Biochemist: The target is a bacterial DNA-binding response regulator, possibly just one domain: MEKQEESRLLTVLSDRELEVLRQVALGFTSREISEKLALSPKTVDTYRQRAMEKLGLSHRSDLIRFALRAGLLENDA

The starting binder is a nanobody, numbered sequentially along its chain: QVQLQESGGGLVQAGGSLRLSCAASGSTSSIIDMGWYRQAPGKQREFVAISDDRMIVYAGSVKGRFTISRDNAKNTVYLQMNSLEPEDTAVYYCNVEVNDEEYWGQGTQVTVSA

The predicted pose of the binder on its target:
């Protein structure tokens, strides 16, 4: 199933790549993410690009779909 | 440089409908995708819907109630919102990607009363 496959693919990401990817999918800008994670916006962009490359994704619509299917956008309250 | 103008927000009773529009102007020749996010007071911004040439993606909380569509000739994206609930109350933001840059509108308020 695609959800199981996508959850397995999350294991190839570093902790920072995963957190940045989740924040991007939740709609945060690089500036907002940089403040939240104490990183520069350029560093955030680097993690985003690395995560995209590792997952074989090329467009942010693919990233958002991936995050939804992987359960990254579920409420974590 | 791209400018975005949202419209169509307002006050509506629960169960009602609204249609949001977002027109892009300026250097729009390479728009890749257009979409919607929303932010309620005191909450984080959340994804609502996005459309590109190949796919449409909806957040689970709006799937089945909201419909995104695009008019590429007008560089305009729409969000048809049906069966509105008080939890849909938020400022709705249009977002587009052009030439590897994201552009945001100023937002339009949607308020759903019980």
């Amino acid at each position: 199933m695609e959800k199981q496959e996508e959850s397995r693919l999350l294991t190839v990401l570093s902790d920072r790549e995963l957190e940045v990817l989740r924040q991007v999918a939740l709609g945060f800008t690089s500036r907002e993410i940089s403040e939240k994670l104490a990183l520069s916006p350029k560093t955030v962009d680097t993690y985003r690009q690395r995560a995209m490359e590792k997952l074989g994704l090329s467009h942010r619509s693919d990233l958002i779909r991936f995050a939804l299917r992987a359960g990254l956008l579920e409420n974590d309250a | 440089q791209v400018q975005l103008q949202e419209s169509g927000g307002g006050l509506v009773q629960a169960g009602g409908s609204l249609r949001l529009s977002c027109a892009a102007s300026g250097s729009t020749s390479s728009i890749i995708d257009m979409g919607w996010y929303r932010q309620a007071p005191g909450k984080q911004r959340e994804f609502v819907a996005i459309s590109d040439d190949r796919m449409i993606v909806y957040a689970g909380s709006v799937k089945g109630r909201f419909t995104i569509s695009r008019d590429n000739a007008k560089n305009t994206v729409y969000l048809q919102m049906n069966s509105l609930e008080p939890e849909d109350t938020a400022v709705y933001y249009c977002n587009v990607e052009v030439n590897d840059e994201e552009y945001w509108g100023q937002g339009t308020q949607v308020t759903v009363s019980a």

Where does it sit?

Structural biologist: On helices and loops presenting target Arg48, Arg60 and Arg65 alongside hydrophobic Leu26, Ile64 and Leu68. All structures and binding effects here are computed, not measured.

Biochemist: Binder Asp100, in CDR3, has no lasting target contact. Does Asp100 to Asn reduce binding?

Structural biologist: No, predicted binding increases, and this variant becomes the parent, the design that further replacements build on. Asn removes a negative charge but finds no steady partner either, so contacts don't explain the gain.

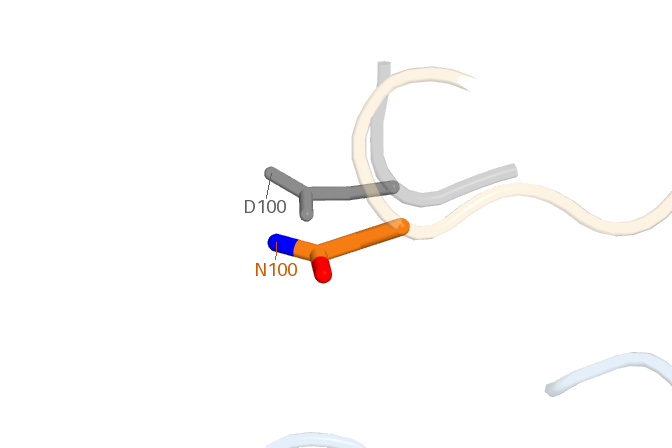
Asp100 to Asn, old side chain gray and new orange; target residues, blue elsewhere, are too distant to appear. Each close-up shows one of several predicted models, with close polar atoms joined by dashes; some don't hold up in repeat predictions, and the text doesn't count them.

Biochemist: Binder Ile32 grazes target His59, Glu97 forms salt bridges with target Arg48 and Arg60, and Glu102 meets target Thr29 and Arg48. How do Ile32 to Thr, Glu97 to Asp and Glu102 to Asp look together?

Structural biologist: Poor; modelled binding deteriorates. Thr32 rests against target His59 and Asp102 pairs with both arginines, but Asp97 trades its salt bridges for packing and a backbone hydrogen bond at target Arg60. Binder Asp33 also loses its bridge, so rearranged charge pairing may be responsible.

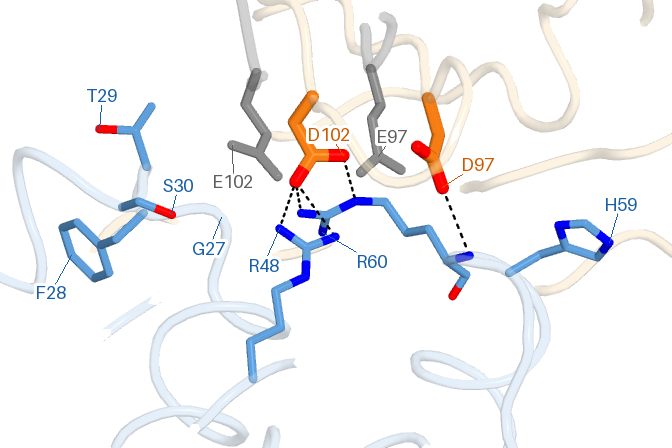
Glu102 to Asp and Glu97 to Asp, with target Arg48, His59 and Arg60.

Biochemist: Binder Asp33 pairs with target Arg60, Arg54 engages target His59, Ser61 and Asp62, and Tyr58 brushes target Leu68. Is combining Asp33 to Glu, Arg54 to Asn and Tyr58 to Gly a gain or a loss?

Structural biologist: A large predicted loss. No reliable complex emerges, so I can't single out a cause.

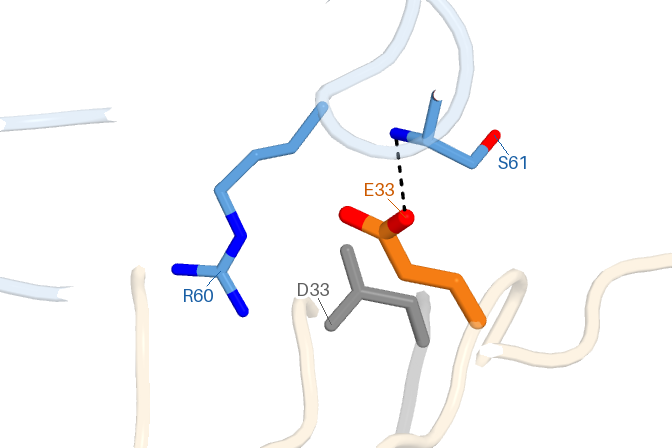
Asp33 to Glu, with target Arg60 and Ser61.

Biochemist: Would Asp33 to Ser alone, removing that CDR1 salt bridge to target Arg60, loosen the grip?

Structural biologist: Yes, the predicted grip loosens. Ser33 has no steady partner, and binder Glu97 loses its bridge to target Arg48. A new hydrogen bond from binder Tyr37 to target Arg60 apparently cannot compensate.

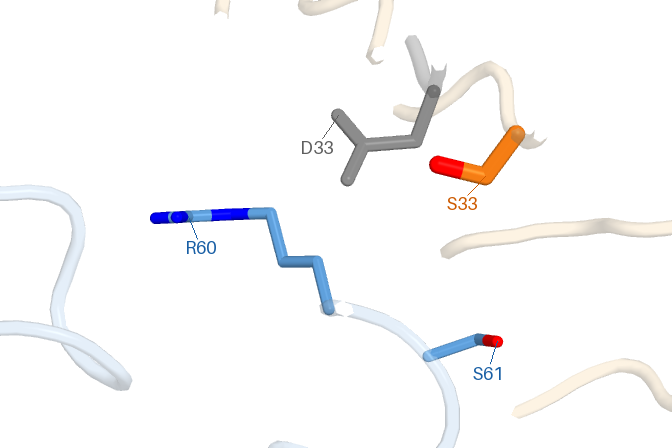
Asp33 to Ser, with target Arg60 and Ser61.

Biochemist: Binder Arg54 pairs with target Asp62, Ala59 skims target Leu68, and Glu97 bridges target Arg48 and Arg60. Do Arg54 to Tyr, Ala59 to Val and Glu97 to Arg reduce binding?

Structural biologist: Yes, computed binding falls. Tyr54 lies against target His59 and Asp62, while Val59 stays peripheral. Arg97 puts positive charge near target Arg48, so repulsion and lost salt bridges plausibly contribute.

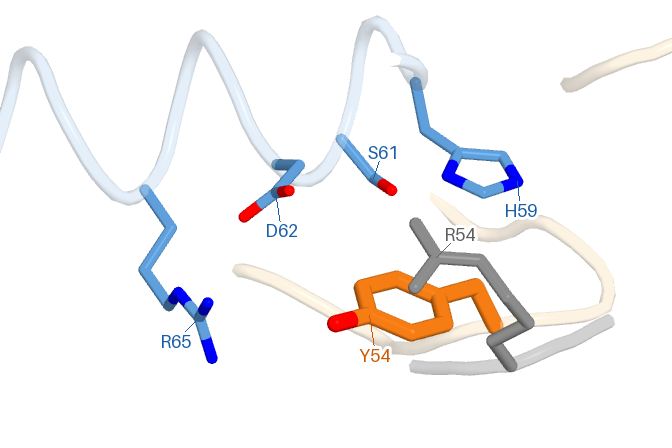
Arg54 to Tyr, with target His59, Ser61, Asp62 and Arg65.

Biochemist: Binder Glu102 rests on target Thr29 and pairs with target Arg48. How does Glu102 to Asp look alone?

Structural biologist: Very poor; predicted binding deteriorates sharply, leaving the binder's placement uncertain. Asp is shorter, but it reaches target Arg48 in the earlier combination, so reach alone isn't the explanation.

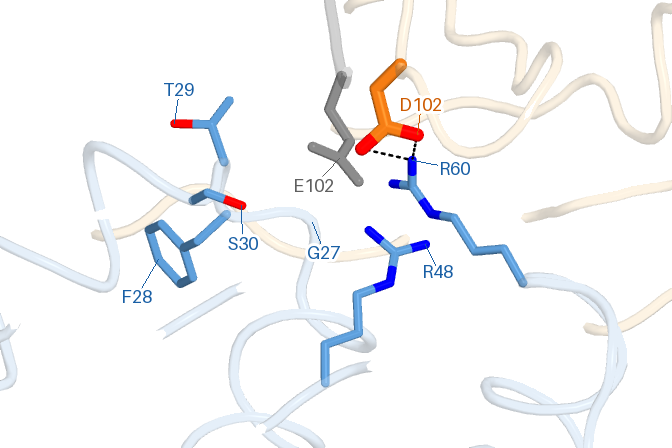
Glu102 to Asp, with target Thr29, Arg48 and Arg60.

Biochemist: Binder Ile32 borders target His59, Asp33 bridges to target Arg60, and Met55 lies across target Ser61, Asp62 and Arg65. Do Ile32 to Ser, Asp33 to Leu and Met55 to Leu bring a gain or a loss?

Structural biologist: A heavy computed loss, with no trustworthy arrangement to inspect. Swapping an acid for hydrophobic leucine beside an arginine may contribute.

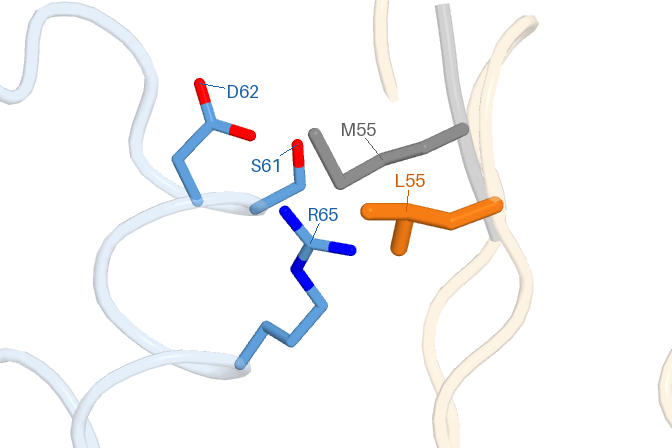
Met55 to Leu, with target Ser61, Asp62 and Arg65.

Biochemist: With Glu97 to Val, replacing the CDR3 partner of target Arg48 and Arg60, would the binder lose grip?

Structural biologist: Yes, its modelled grip loosens greatly, and its position becomes unclear. Small, nonpolar valine cannot form salt bridges, suggesting that these arginines favor an acid here.

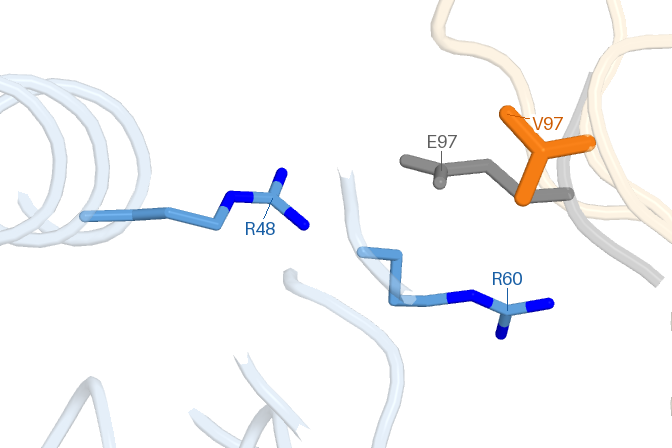
Glu97 to Val, with target Arg48 and Arg60.

Biochemist: Binder Arg54 pairs with target Asp62, while Glu97 and Glu102 share target Arg48. Do Arg54 to Pro, Glu97 to Trp and Glu102 to Tyr reduce binding?

Structural biologist: Yes, a reduction is predicted. Pro54 disengages, Trp97 lies against target Arg48 and Arg60, and Tyr102 covers the target's Gly27 to Thr29 loop, hydrogen-bonding to the backbone of target Val24. Aromatic packing may partly offset the missing salt bridges.

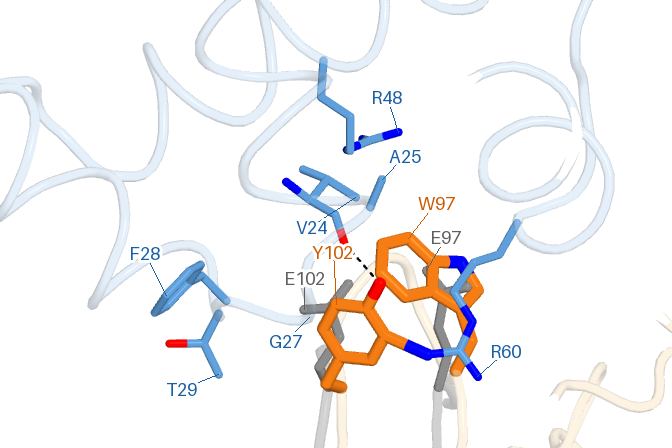
Glu102 to Tyr and Glu97 to Trp, with target Val24, Thr29, Arg48 and Arg60.

Biochemist: Binder Ile32 only grazes target His59. How does Ile32 to Thr look by itself?

Structural biologist: Unremarkable, with predicted binding about unchanged, so the parent stays. Thr32 makes no lasting contact, and there is probably little to lose.

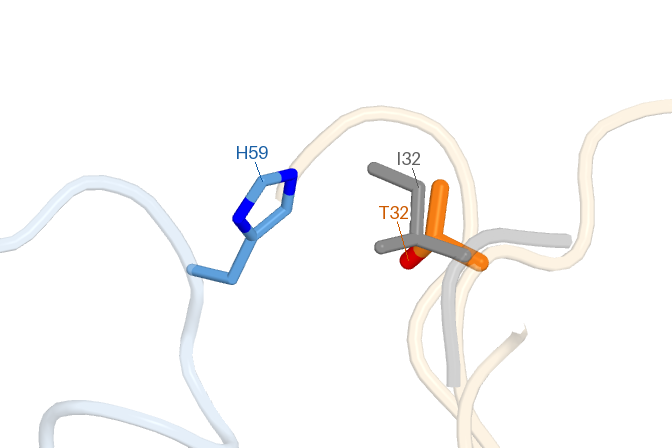
Ile32 to Thr, with target His59.

Biochemist: Binder Arg54, in CDR2, hydrogen-bonds to target His59 and Ser61 and pairs with target Asp62. Is Arg54 to Gln a gain or a loss?

Structural biologist: A large expected loss, without a dependable structure. Shorter, neutral glutamine presumably cannot sustain the network this parent uses.

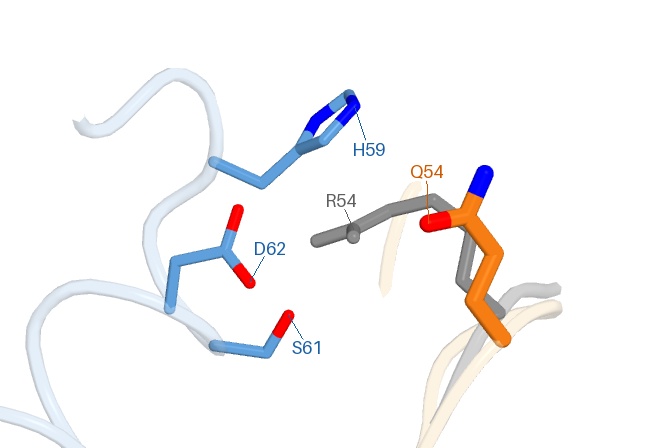
Arg54 to Gln, with target His59, Ser61 and Asp62.

Biochemist: Binder Asp33 pairs with target Arg60, Met55 covers target Ser61, Asp62 and Arg65, and Glu102 meets target Thr29 and Arg48. Would Asp33 to Ser, Met55 to Thr and Glu102 to Asp together loosen the grip?

Structural biologist: No, the predicted grip tightens greatly, and this becomes the parent. Thr55 hydrogen-bonds to target Arg65, and Asp102 bridges target Arg48 and Arg60. Ser33 hardly reaches target Arg60, which gains packing and a hydrogen bond from binder Tyr37. Binder Arg54 loses contacts with target His59 and Ser61.

Ser33 and Asp102 each hurt alone, so the replacements appear interdependent, perhaps letting Asp102 take over as partner to target Arg60. No variant isolates Met55 to Thr.

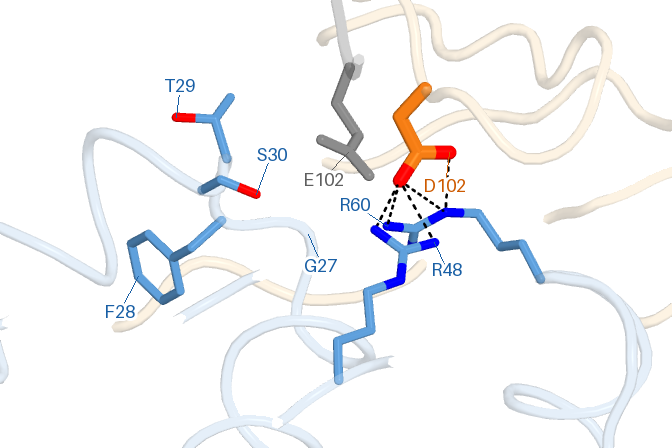
Glu102 to Asp, with target Thr29, Arg48 and Arg60.

Biochemist: Binder Thr55 now hydrogen-bonds to target Arg65. Does Thr55 to Ala reduce binding?

Structural biologist: Yes, modelled binding drops. Alanine has no hydroxyl and scarcely reaches that arginine, suggesting that the hydrogen bond helps.

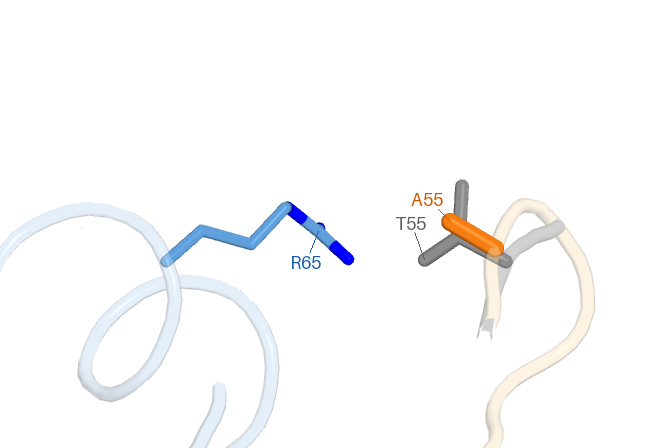
Thr55 to Ala, with target Arg65.

Biochemist: Binder Ile32 now rests against target His59, and Arg54 sits near like-charged target Arg65, the partner of binder Thr55. How do Ile32 to His, Arg54 to Leu and Thr55 to Ala look?

Structural biologist: Computed binding is about level, and the parent stays. His32 keeps the packing, Leu54 has no steady partner, and Ala55 just brushes target Arg65. Relieved repulsion, or a new hydrogen bond from binder Glu97 to target His59, may offset alanine's cost.

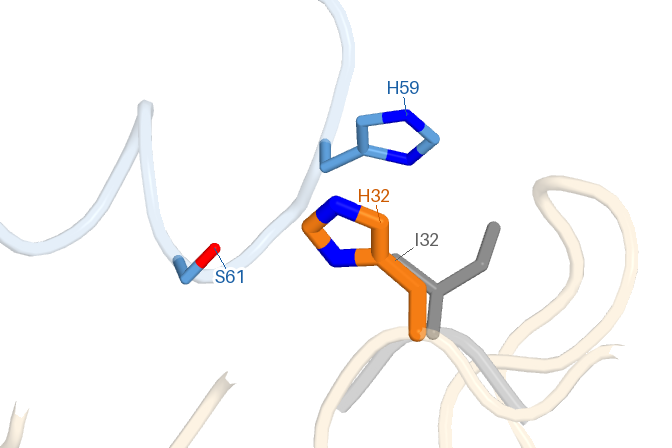
Ile32 to His, with target His59 and Ser61.

Biochemist: Is Ile32 to Ser, at that same contact with target His59, a gain or a loss?

Structural biologist: A predicted loss. Serine still lies against the histidine, so the contacts offer no clear reason, though it may bury less surface.

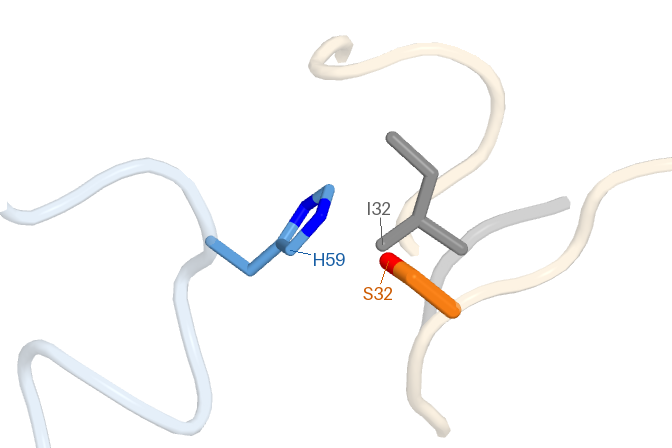
Ile32 to Ser, with target His59.

Biochemist: Binder Glu97 now leans on target His59 and hydrogen-bonds to the backbone of target Arg60. Would Glu97 to Ala lose grip?

Structural biologist: Yes, the expected grip loosens drastically, with no convincing placement. Alanine's side chain cannot accept that hydrogen bond or complement the nearby positive charge, which probably matters.

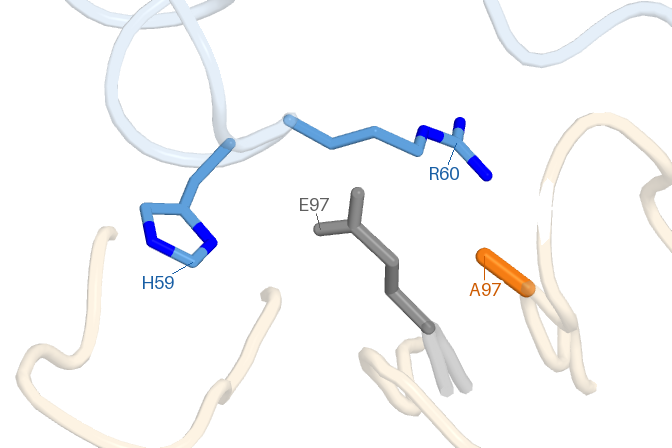
Glu97 to Ala, with target His59 and Arg60.

Biochemist: Binder Asp52 hydrogen-bonds to target Ser61 and pairs with target Arg65, which binder Val57 also touches. Binder Asn100 now hydrogen-bonds to target His59. Do Asp52 to Tyr, Val57 to Leu and Asn100 to Asp reduce binding?

Structural biologist: Yes, predicted binding falls steeply. Tyr52 hydrogen-bonds to target Arg65, Leu57 extends to target Ile64 and Leu68, and Asp100 merely grazes target His59. Losing the salt bridge and the hydrogen bonds from binder Thr55 and Asn100 may outweigh the added packing.

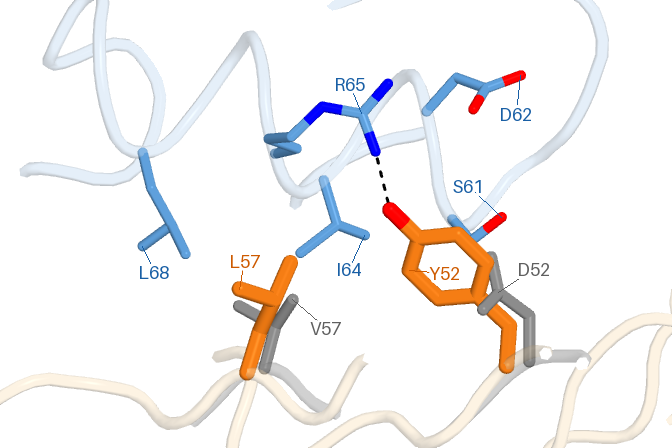
Asp52 to Tyr and Val57 to Leu, with target Ser61, Ile64, Arg65 and Leu68.

Biochemist: Which design comes out best?

Structural biologist: The variant carrying Asp33 to Ser, Met55 to Thr, Asp100 to Asn and Glu102 to Asp, predicted to bind far better than the start: QVQLQESGGGLVQAGGSLRLSCAASGSTSSIISMGWYRQAPGKQREFVAISDDRTIVYAGSVKGRFTISRDNAKNTVYLQMNSLEPEDTAVYYCNVEVNNEDYWGQGTQVTVSA

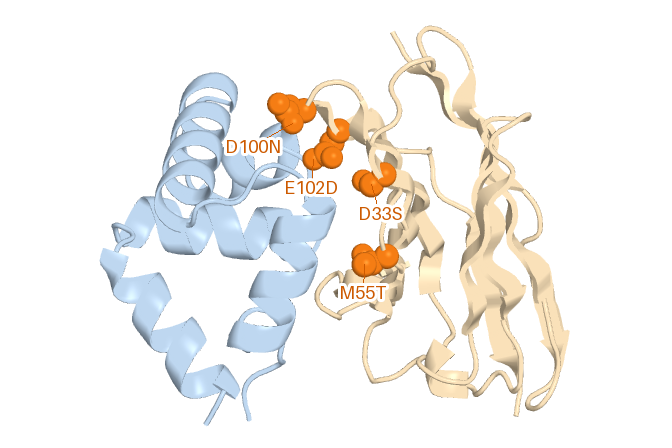
The final complex, target pale blue and binder pale orange, with replaced side chains as orange spheres.

Biochemist: What does this target want from a binder?

Structural biologist: The predictions favor acids and hydrogen-bonding groups around its arginines: binder Glu97 at the backbone of target Arg60, Asp102 bridging target Arg48 and Arg60, and Asp52 and Thr55 at target Arg65. Binder Asp102 is favored only alongside Ser33 and Thr55, so those three are best kept together. At target His59, they favor binder Ile32 over small serine, with neutral Asn100 supplying a hydrogen bond.

The framework contributes too, although no variant probes it: binder Tyr37 and Trp104 lie against target Gly27 and Arg60, Phe47 covers target Ile64, and Arg45 pairs with target Glu32.

The predictions discourage small nonpolar or positive side chains at binder position 97, and removing polar partners without compensation. Even binder Arg54 looks replaceable only once its own contacts are gone.